# Side-chain edits in a minibinder for TOM20

The target is TOM20 from Saccharomycetales yeasts, a receptor subunit that recognizes proteins destined for import into mitochondria. The site is a mostly helical surface where nonpolar side chains lie among polar and charged ones.

Target sequence: MSKALGYTFVGAAVATVGYCVYFDYQRRNNPSFRKKIVRNKKRAVEKAKQEAEAEKKNKLEALKEKLNQSLEEEPLPKEPAEKEKFFMTQVAVGEQLSAVEGKDIEAAIHFYKGLAVYPNPTGILDIYQRTIPKHIYELIMMLTAIQPPASVMNVLQDSIPSLDQD

Starting binder, 82 residues: PSEPEKRRIRRTIRRMEAGKDRFMAAAEPVLDDLEEALAEAEEAGDEEAYRILEPITRAMTHFYRRTLMAYLLQIQWLADRL

Computed backbone of the complex, before any changes:
Amino acid sequence: MSKALGYTFVGAAVATVGYCVYFDYQRRNNPSFRKKIVRNKKRAVEKAKQEAEAEKKNKLEALKEKLNQSLEEEPLPKEPAEKEKFFMTQVAVGEQLSAVEGKDIEAAIHFYKGLAVYPNPTGILDIYQRTIPKHIYELIMMLTAIQPPASVMNVLQDSIPSLDQD
Amino acid sequence: PSEPEKRRIRRTIRRMEAGKDRFMAAAEPVLDDLEEALAEAEEAGDEEAYRILEPITRAMTHFYRRTLMAYLLQIQWLADRL
Repeated sequence: MSKALGYTFVGAAVATVGYCVYFDYQRRNNPSFRKKIVRNKKRAVEKAKQEAEAEKKNKLEALKEKLNQSLEEEPLPKEPAEKEKFFMTQVAVGEQLSAVEGKDIEAAIHFYKGLAVYPNPTGILDIYQRTIPKHIYELIMMLTAIQPPASVMNVLQDSIPSLDQD
Repeated sequence: PSEPEKRRIRRTIRRMEAGKDRFMAAAEPVLDDLEEALAEAEEAGDEEAYRILEPITRAMTHFYRRTLMAYLLQIQWLADRL
């Protein structure tokens, strides 16, 4: 019973959920009805595509600028002995920020910095995909595509002979 | 690492994986039910139910992800030492 504090918290959460379960009749039904609102007039579809491309480009540019600013303010450690502590700190801060509304980009940048200092990024990326909210994970992948960290470049160059052939 | 150290690391990984599996088995149904209830409240326009369920669901989701991440990252660091 020395871990009774964690037990008590989980037990209370389970009891609360049991009380709420019967309001869940409707969840099976579908909340994804947004994309069907758009009637597909030719012009509306073409305009929506152009606006989506412009929005994507603006989003990528904003991400790149925030990433560079963050790297200038908090550079990655160069000493191997500092990288483990830095990694754990960045992941912890990223996780905290992922729970804060409106802080998605900041969270993604912290996760990116953790990925950047980890020697073998493939295992970390799998963990990120499984535990980070999808919309933040997508931001991490965008950041990695915009500015691949050295750890990722080393893996890609060693492992993928055809990725950059064209 | 030496063979005795590798055996200790493998034993620790097995214990942590078992703990992770027990945690996931206990927590995942709770989160699924919360997420289902919250989605139903939103679709039905039930604002009072939504106000009650949303902070609970958010807190439990955060706790679940934080706990799972801690297990998986620690297991990964141990495995990379083998």

The starting binder meets the site through its second helix. Its M69, L72, L73 and W77 cover the target's hydrophobic F87, M88, V91, F111 and I127, while its H62 and D80 form hydrogen bonds to target E95 and Y118, respectively.

All structures and binding outcomes here are computed, and none has been tested by experiment. Each mutant is compared with the parent sequence, meaning the best design up to that point.

## 1. M16L and L73I

With M16L and L73I installed, the design is predicted to be a superior binder. On helix 2, I73 keeps leucine's contacts with target F87, V91 and I127 and adds M88, and the pose shifts. Position 16, on helix 1, has no stable target contact before or after. The β-branched isoleucine may fit the hydrophobic patch better, although the effects of the two edits cannot be separated. Both are carried into the parent sequence.

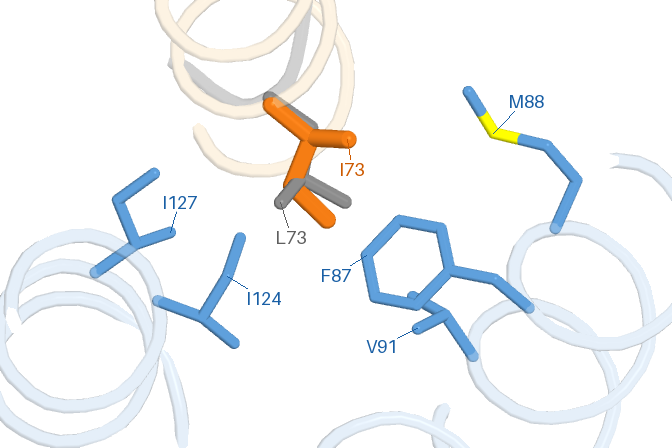
L73I beside target F87, M88, V91, I124 and I127, with the old side chain gray, the new one orange and target residues blue. Only one of the repeated predictions is pictured each time, with dashes for its possible hydrogen bonds; some don't hold up in repeat predictions, and the text doesn't count them.

## 2. I73Y

I73Y seems to diminish predicted affinity sharply. The parent's isoleucine nestles against target F87, M88, V91 and I127, whereas the mutant cannot be placed reliably on the target. A patch that accepts leucine and isoleucine probably has little room for a rigid ring with a polar hydroxyl.

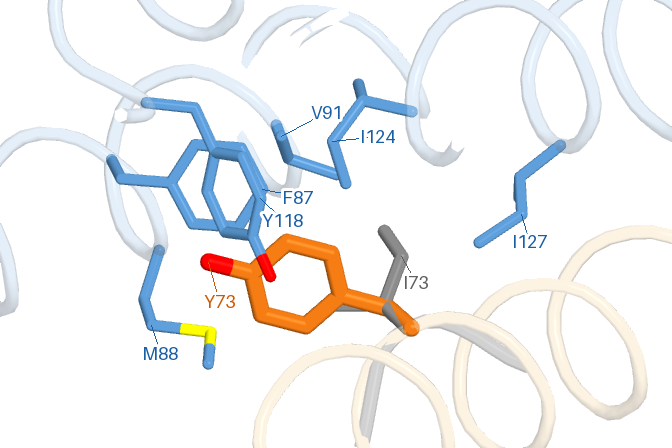
I73Y laid onto the parent's pose, among target F87, M88, V91 and I127.

## 3. L72A and W77F

For mutant L72A/W77F, modelled target binding is greatly diminished. In the parent, L72 rests on target I127 and R130, and W77 on E84, F87, M88 and Y118. Both replacements are smaller, and no dependable complex emerges. Lost nonpolar surface is a plausible cause, but neither edit can be blamed individually.

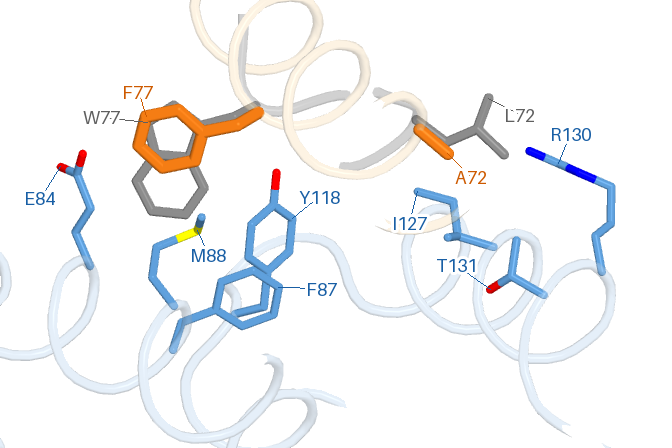
W77F and L72A with target E84, F87, M88, Y118, I127 and R130.

## 4. L68Y

For L68Y, the prediction is much reduced binding. Tyrosine retains leucine's contact with target T131 and adds a hydrogen bond to R130, so the contacts alone do not explain the loss. The ring may be awkward to accommodate here. An added hydrogen bond does not guarantee a better interface.

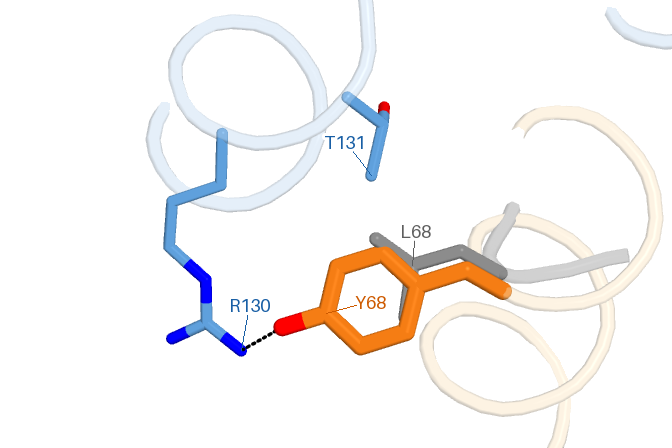
L68Y near target R130 and T131, with the old binder laid onto the new pose.

## 5. R15E

With R15E installed, the design is expected to be an equivalent binder. The edit reverses a charge on helix 1, but neither arginine nor glutamate engages the target consistently, which probably explains the tolerance. The parent sequence keeps R15.

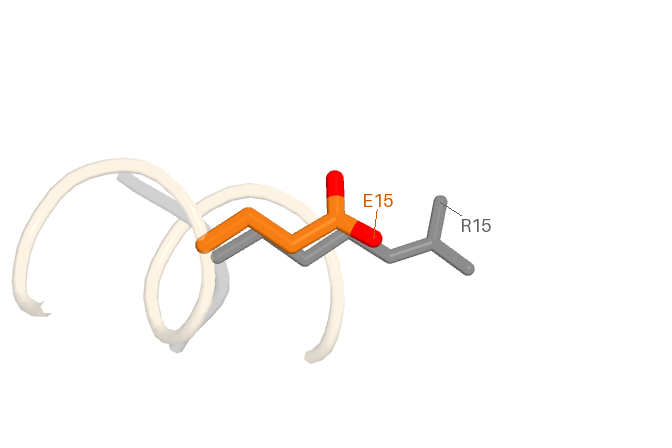
R15E, with no target residue close enough to be drawn.

## 6. L68T and D80S

Together, L68T and D80S appear to diminish computed affinity severely. The parent's L68 touches target T131, and its D80 lies against target Y118 and hydrogen-bonds to it. The mutant has no well-defined binding mode. Threonine offers less nonpolar surface than leucine, and serine lacks aspartate's charge and reach, so either edit could be responsible.

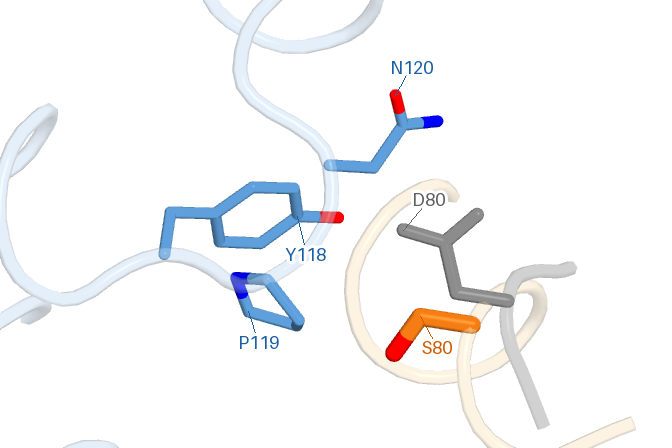
D80S beside target Y118, P119 and N120.

## 7. L68K and L72Q

In mutant L68K/L72Q, predicted target binding is far weaker. The two leucines, one helical turn apart, cover target I127, R130 and T131. With a charged and a polar residue in their place, the binder finds no convincing position. This stretch likely needs a hydrophobic partner, and lysine may also be repelled by target R130.

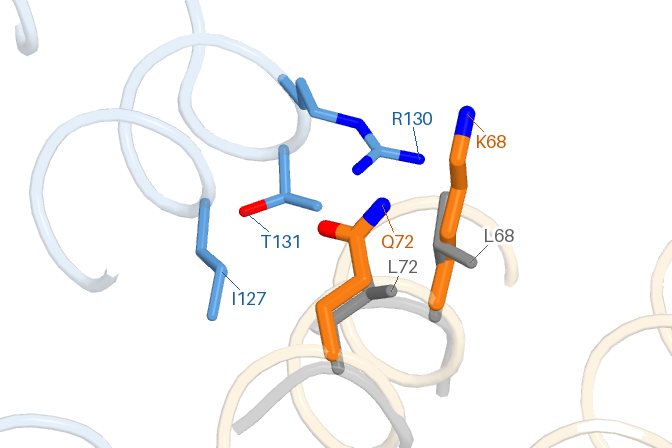
L72Q and L68K laid onto the parent's pose, near target I127, R130 and T131.

## 8. R65V

Turning to R65V, the prediction is a large reduction in binding. The parent's R65 leans on P133 in a target loop, and with valine the binder's placement becomes uncertain. Arginine's methylene groups can supply packing surface at a distance that valine may not reach. Valine's lower helix propensity could also contribute.

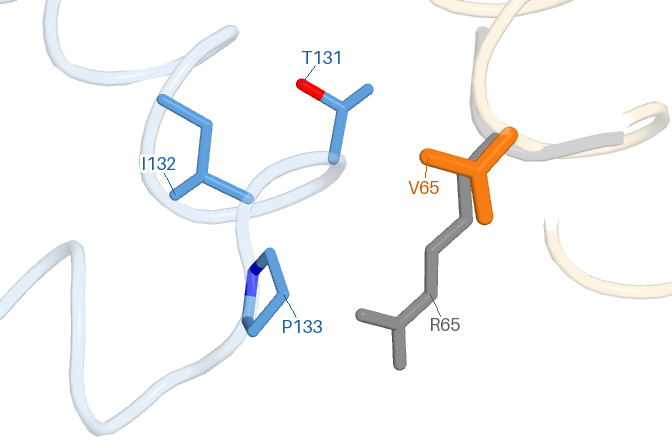
R65V beside target T131, I132 and P133.

## 9. Q76D

With Q76D in place, the design is predicted to bind about as well as its parent. Aspartate keeps glutamine's contact with target I127 and adds packing and a hydrogen bond with Y118. Elsewhere, binder I73 gains target I124 but loses M88 and V91, and binder M69 loses target E95. The gains and losses appear to cancel, and the parent sequence retains Q76.

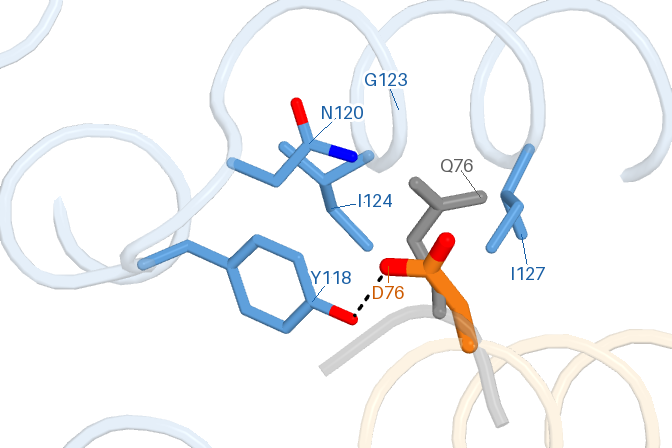
Q76D among target Y118, N120, G123, I124 and I127.

## 10. M69Y and W77Y

M69Y with W77Y seems to diminish modelled affinity greatly. In the parent, M69 fits among target E95, F111, T131 and I132, while W77 covers the patch around target F87 and M88. The mutant yields no trustworthy pose. Tyrosine is bulkier than methionine and smaller than tryptophan, so the fit could suffer at either position.

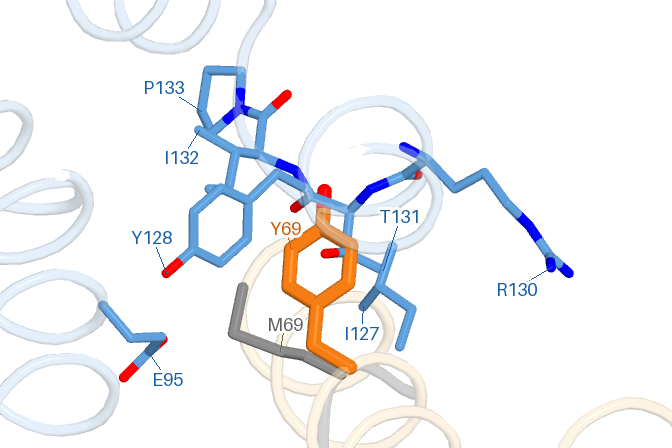
M69Y in the double mutant, laid onto the parent's pose near target E95, I127, T131 and I132.

## 11. L72F

For mutant L72F, computed target binding is strongly diminished. Phenylalanine keeps leucine's contacts with target I127 and R130 and extends to T131, while binder L68 loses its own contact with that threonine. The ring may displace its neighbor, suggesting that shape matters here as well as hydrophobicity.

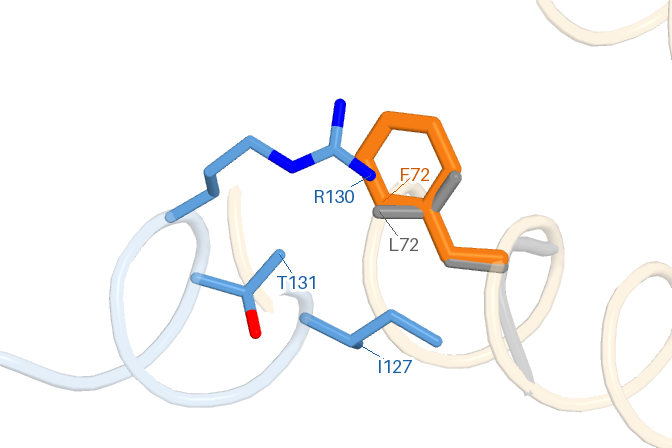
L72F near target I127, R130 and T131, with the old binder laid onto the new pose.

## 12. M69Y

For M69Y alone, the prediction is much poorer binding. Methionine's packing among target E95, F111, T131 and I132 again gives way to an uncertain pose, now with binder W77 intact. This edit is therefore sufficient for a loss like that of mutant 10, and the effect of W77Y remains unknown. The pocket probably suits a slender, flexible chain.

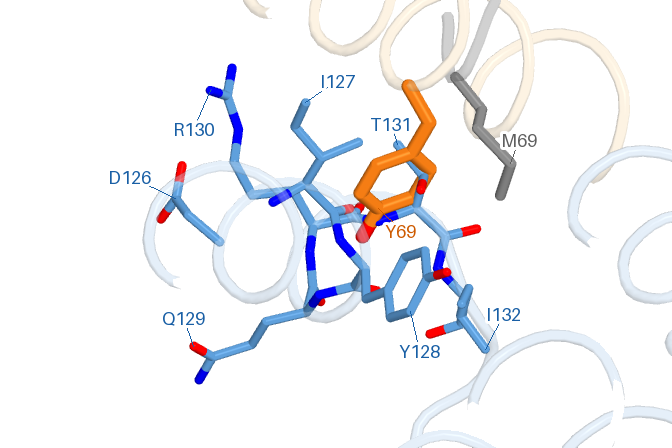
M69Y laid onto the parent's pose, near target I127, R130, T131 and I132.

## 13. L68Y and L72Y

With L68Y and L72Y installed, the design is expected to be a far inferior binder. No credible arrangement replaces the leucines' contacts with target I127, R130 and T131. The result fits the poor tolerance of rings in mutants 4 and 11, although L68Y alone could account for it.

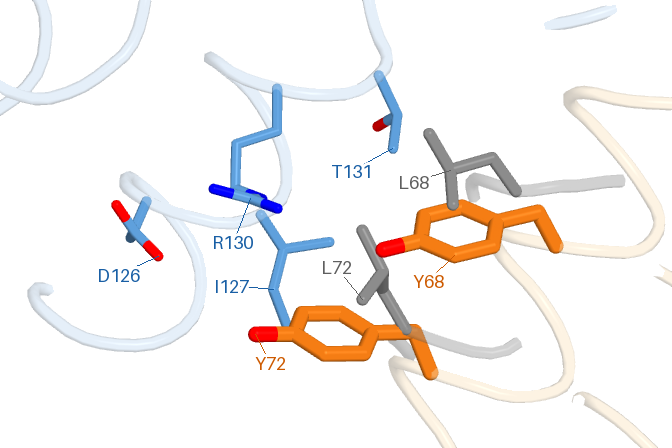
L72Y and L68Y beside target D126, I127, R130 and T131.

## 14. W77M

W77M seems to enhance predicted affinity. Methionine touches the same target residues as tryptophan, namely E84, F87, M88 and Y118, while binder I73 gives up its contact with M88. These contacts offer no clear explanation for the gain. A flexible thioether chain may conform to the patch better than a broad, rigid indole. W77M joins the parent sequence.

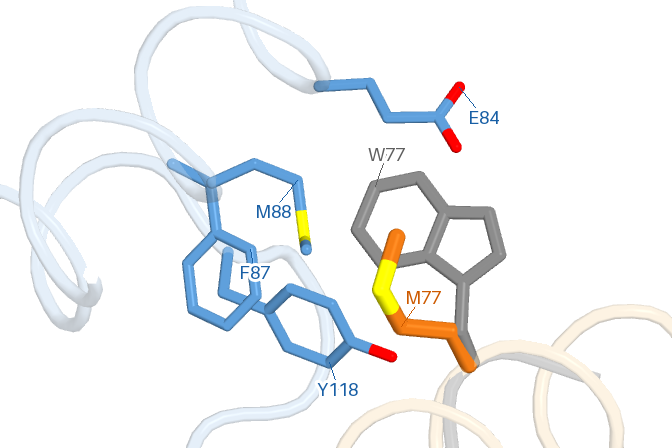
W77M among target E84, F87, M88 and Y118.

## 15. D80F

In mutant D80F, modelled target binding is greatly diminished. The current parent's D80 forms hydrogen bonds to target loop residues Y118 and N120, whereas phenylalanine only rests against P119. Binder Q76 picks up a hydrogen bond to target Y118, binder I73 trades target V91 for I124, and binder M69 loses target E95. The new contacts apparently cannot replace the aspartate's polar anchor.

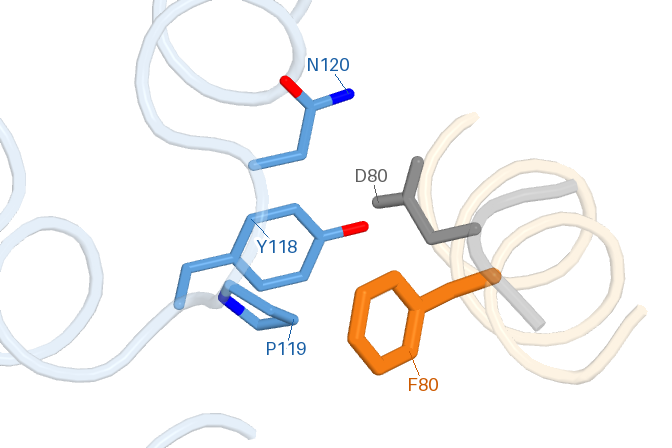
D80F beside target Y118, P119 and N120.

## 16. K20W

For K20W, the prediction is reduced binding. Neither the parent's lysine nor the tryptophan makes a persistent target contact from helix 1, so direct interactions do not explain the decline. An indirect effect on the binder's own helices is possible. K20 is retained.

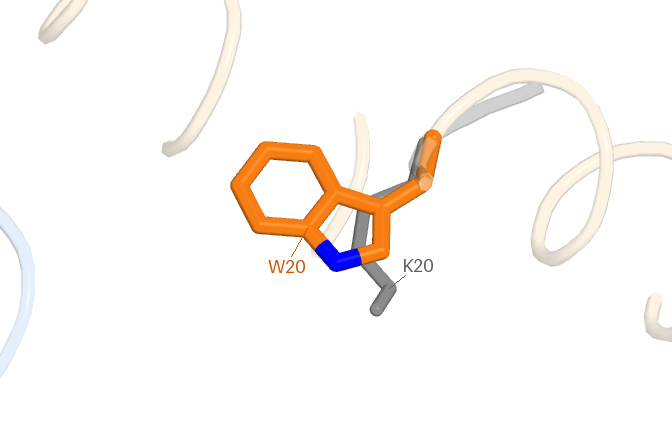
K20W, with no target residue near enough to appear.

## The resulting design

The best design is mutant 14, which carries M16L, L73I and W77M. It is predicted to bind far better than the starting design, and its interface is modelled with confidence.

Final sequence: PSEPEKRRIRRTIRRLEAGKDRFMAAAEPVLDDLEEALAEAEEAGDEEAYRILEPITRAMTHFYRRTLMAYLIQIQMLADRL

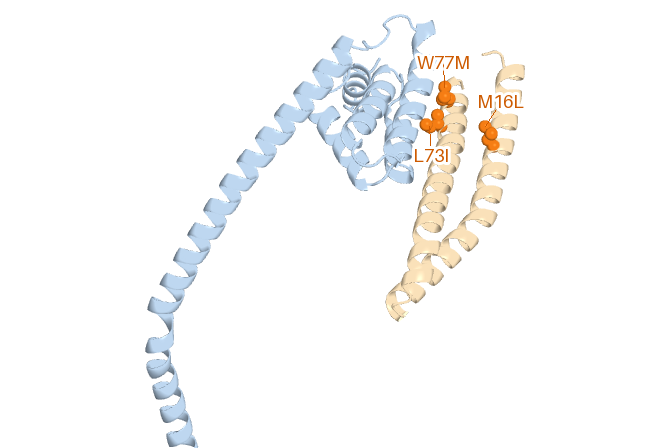
The whole final complex, with the target pale blue, the binder pale orange and side chains that differ from the start as orange spheres.

## What TOM20 wants from a binder

The predictions favor a helix with a nonpolar, nonaromatic binding face. Binder M69 supplies a flexible chain beside target F111 and I132, while leucines at 68 and 72 cover target I127, R130 and T131. A branched aliphatic residue at 73 suits target F87, V91 and I127, with isoleucine favored at least in combination with M16L. At 77, methionine is preferred to tryptophan against target F87 and M88.

Polar residues flank this face. At one end, binder H62 and R66 meet target E95, though neither is varied here, and the long R65 reaches target P133. At the other, binder D80 hydrogen-bonds to target Y118 and N120, and position 76 accepts glutamine or aspartate.

The predictions argue against aromatic rings at binder positions 68, 69, 72, 73 and 80, valine at 65, and tryptophan at 20. They also disfavor shrinking the leucines at 68 and 72 or making them polar, although that evidence comes only from paired edits.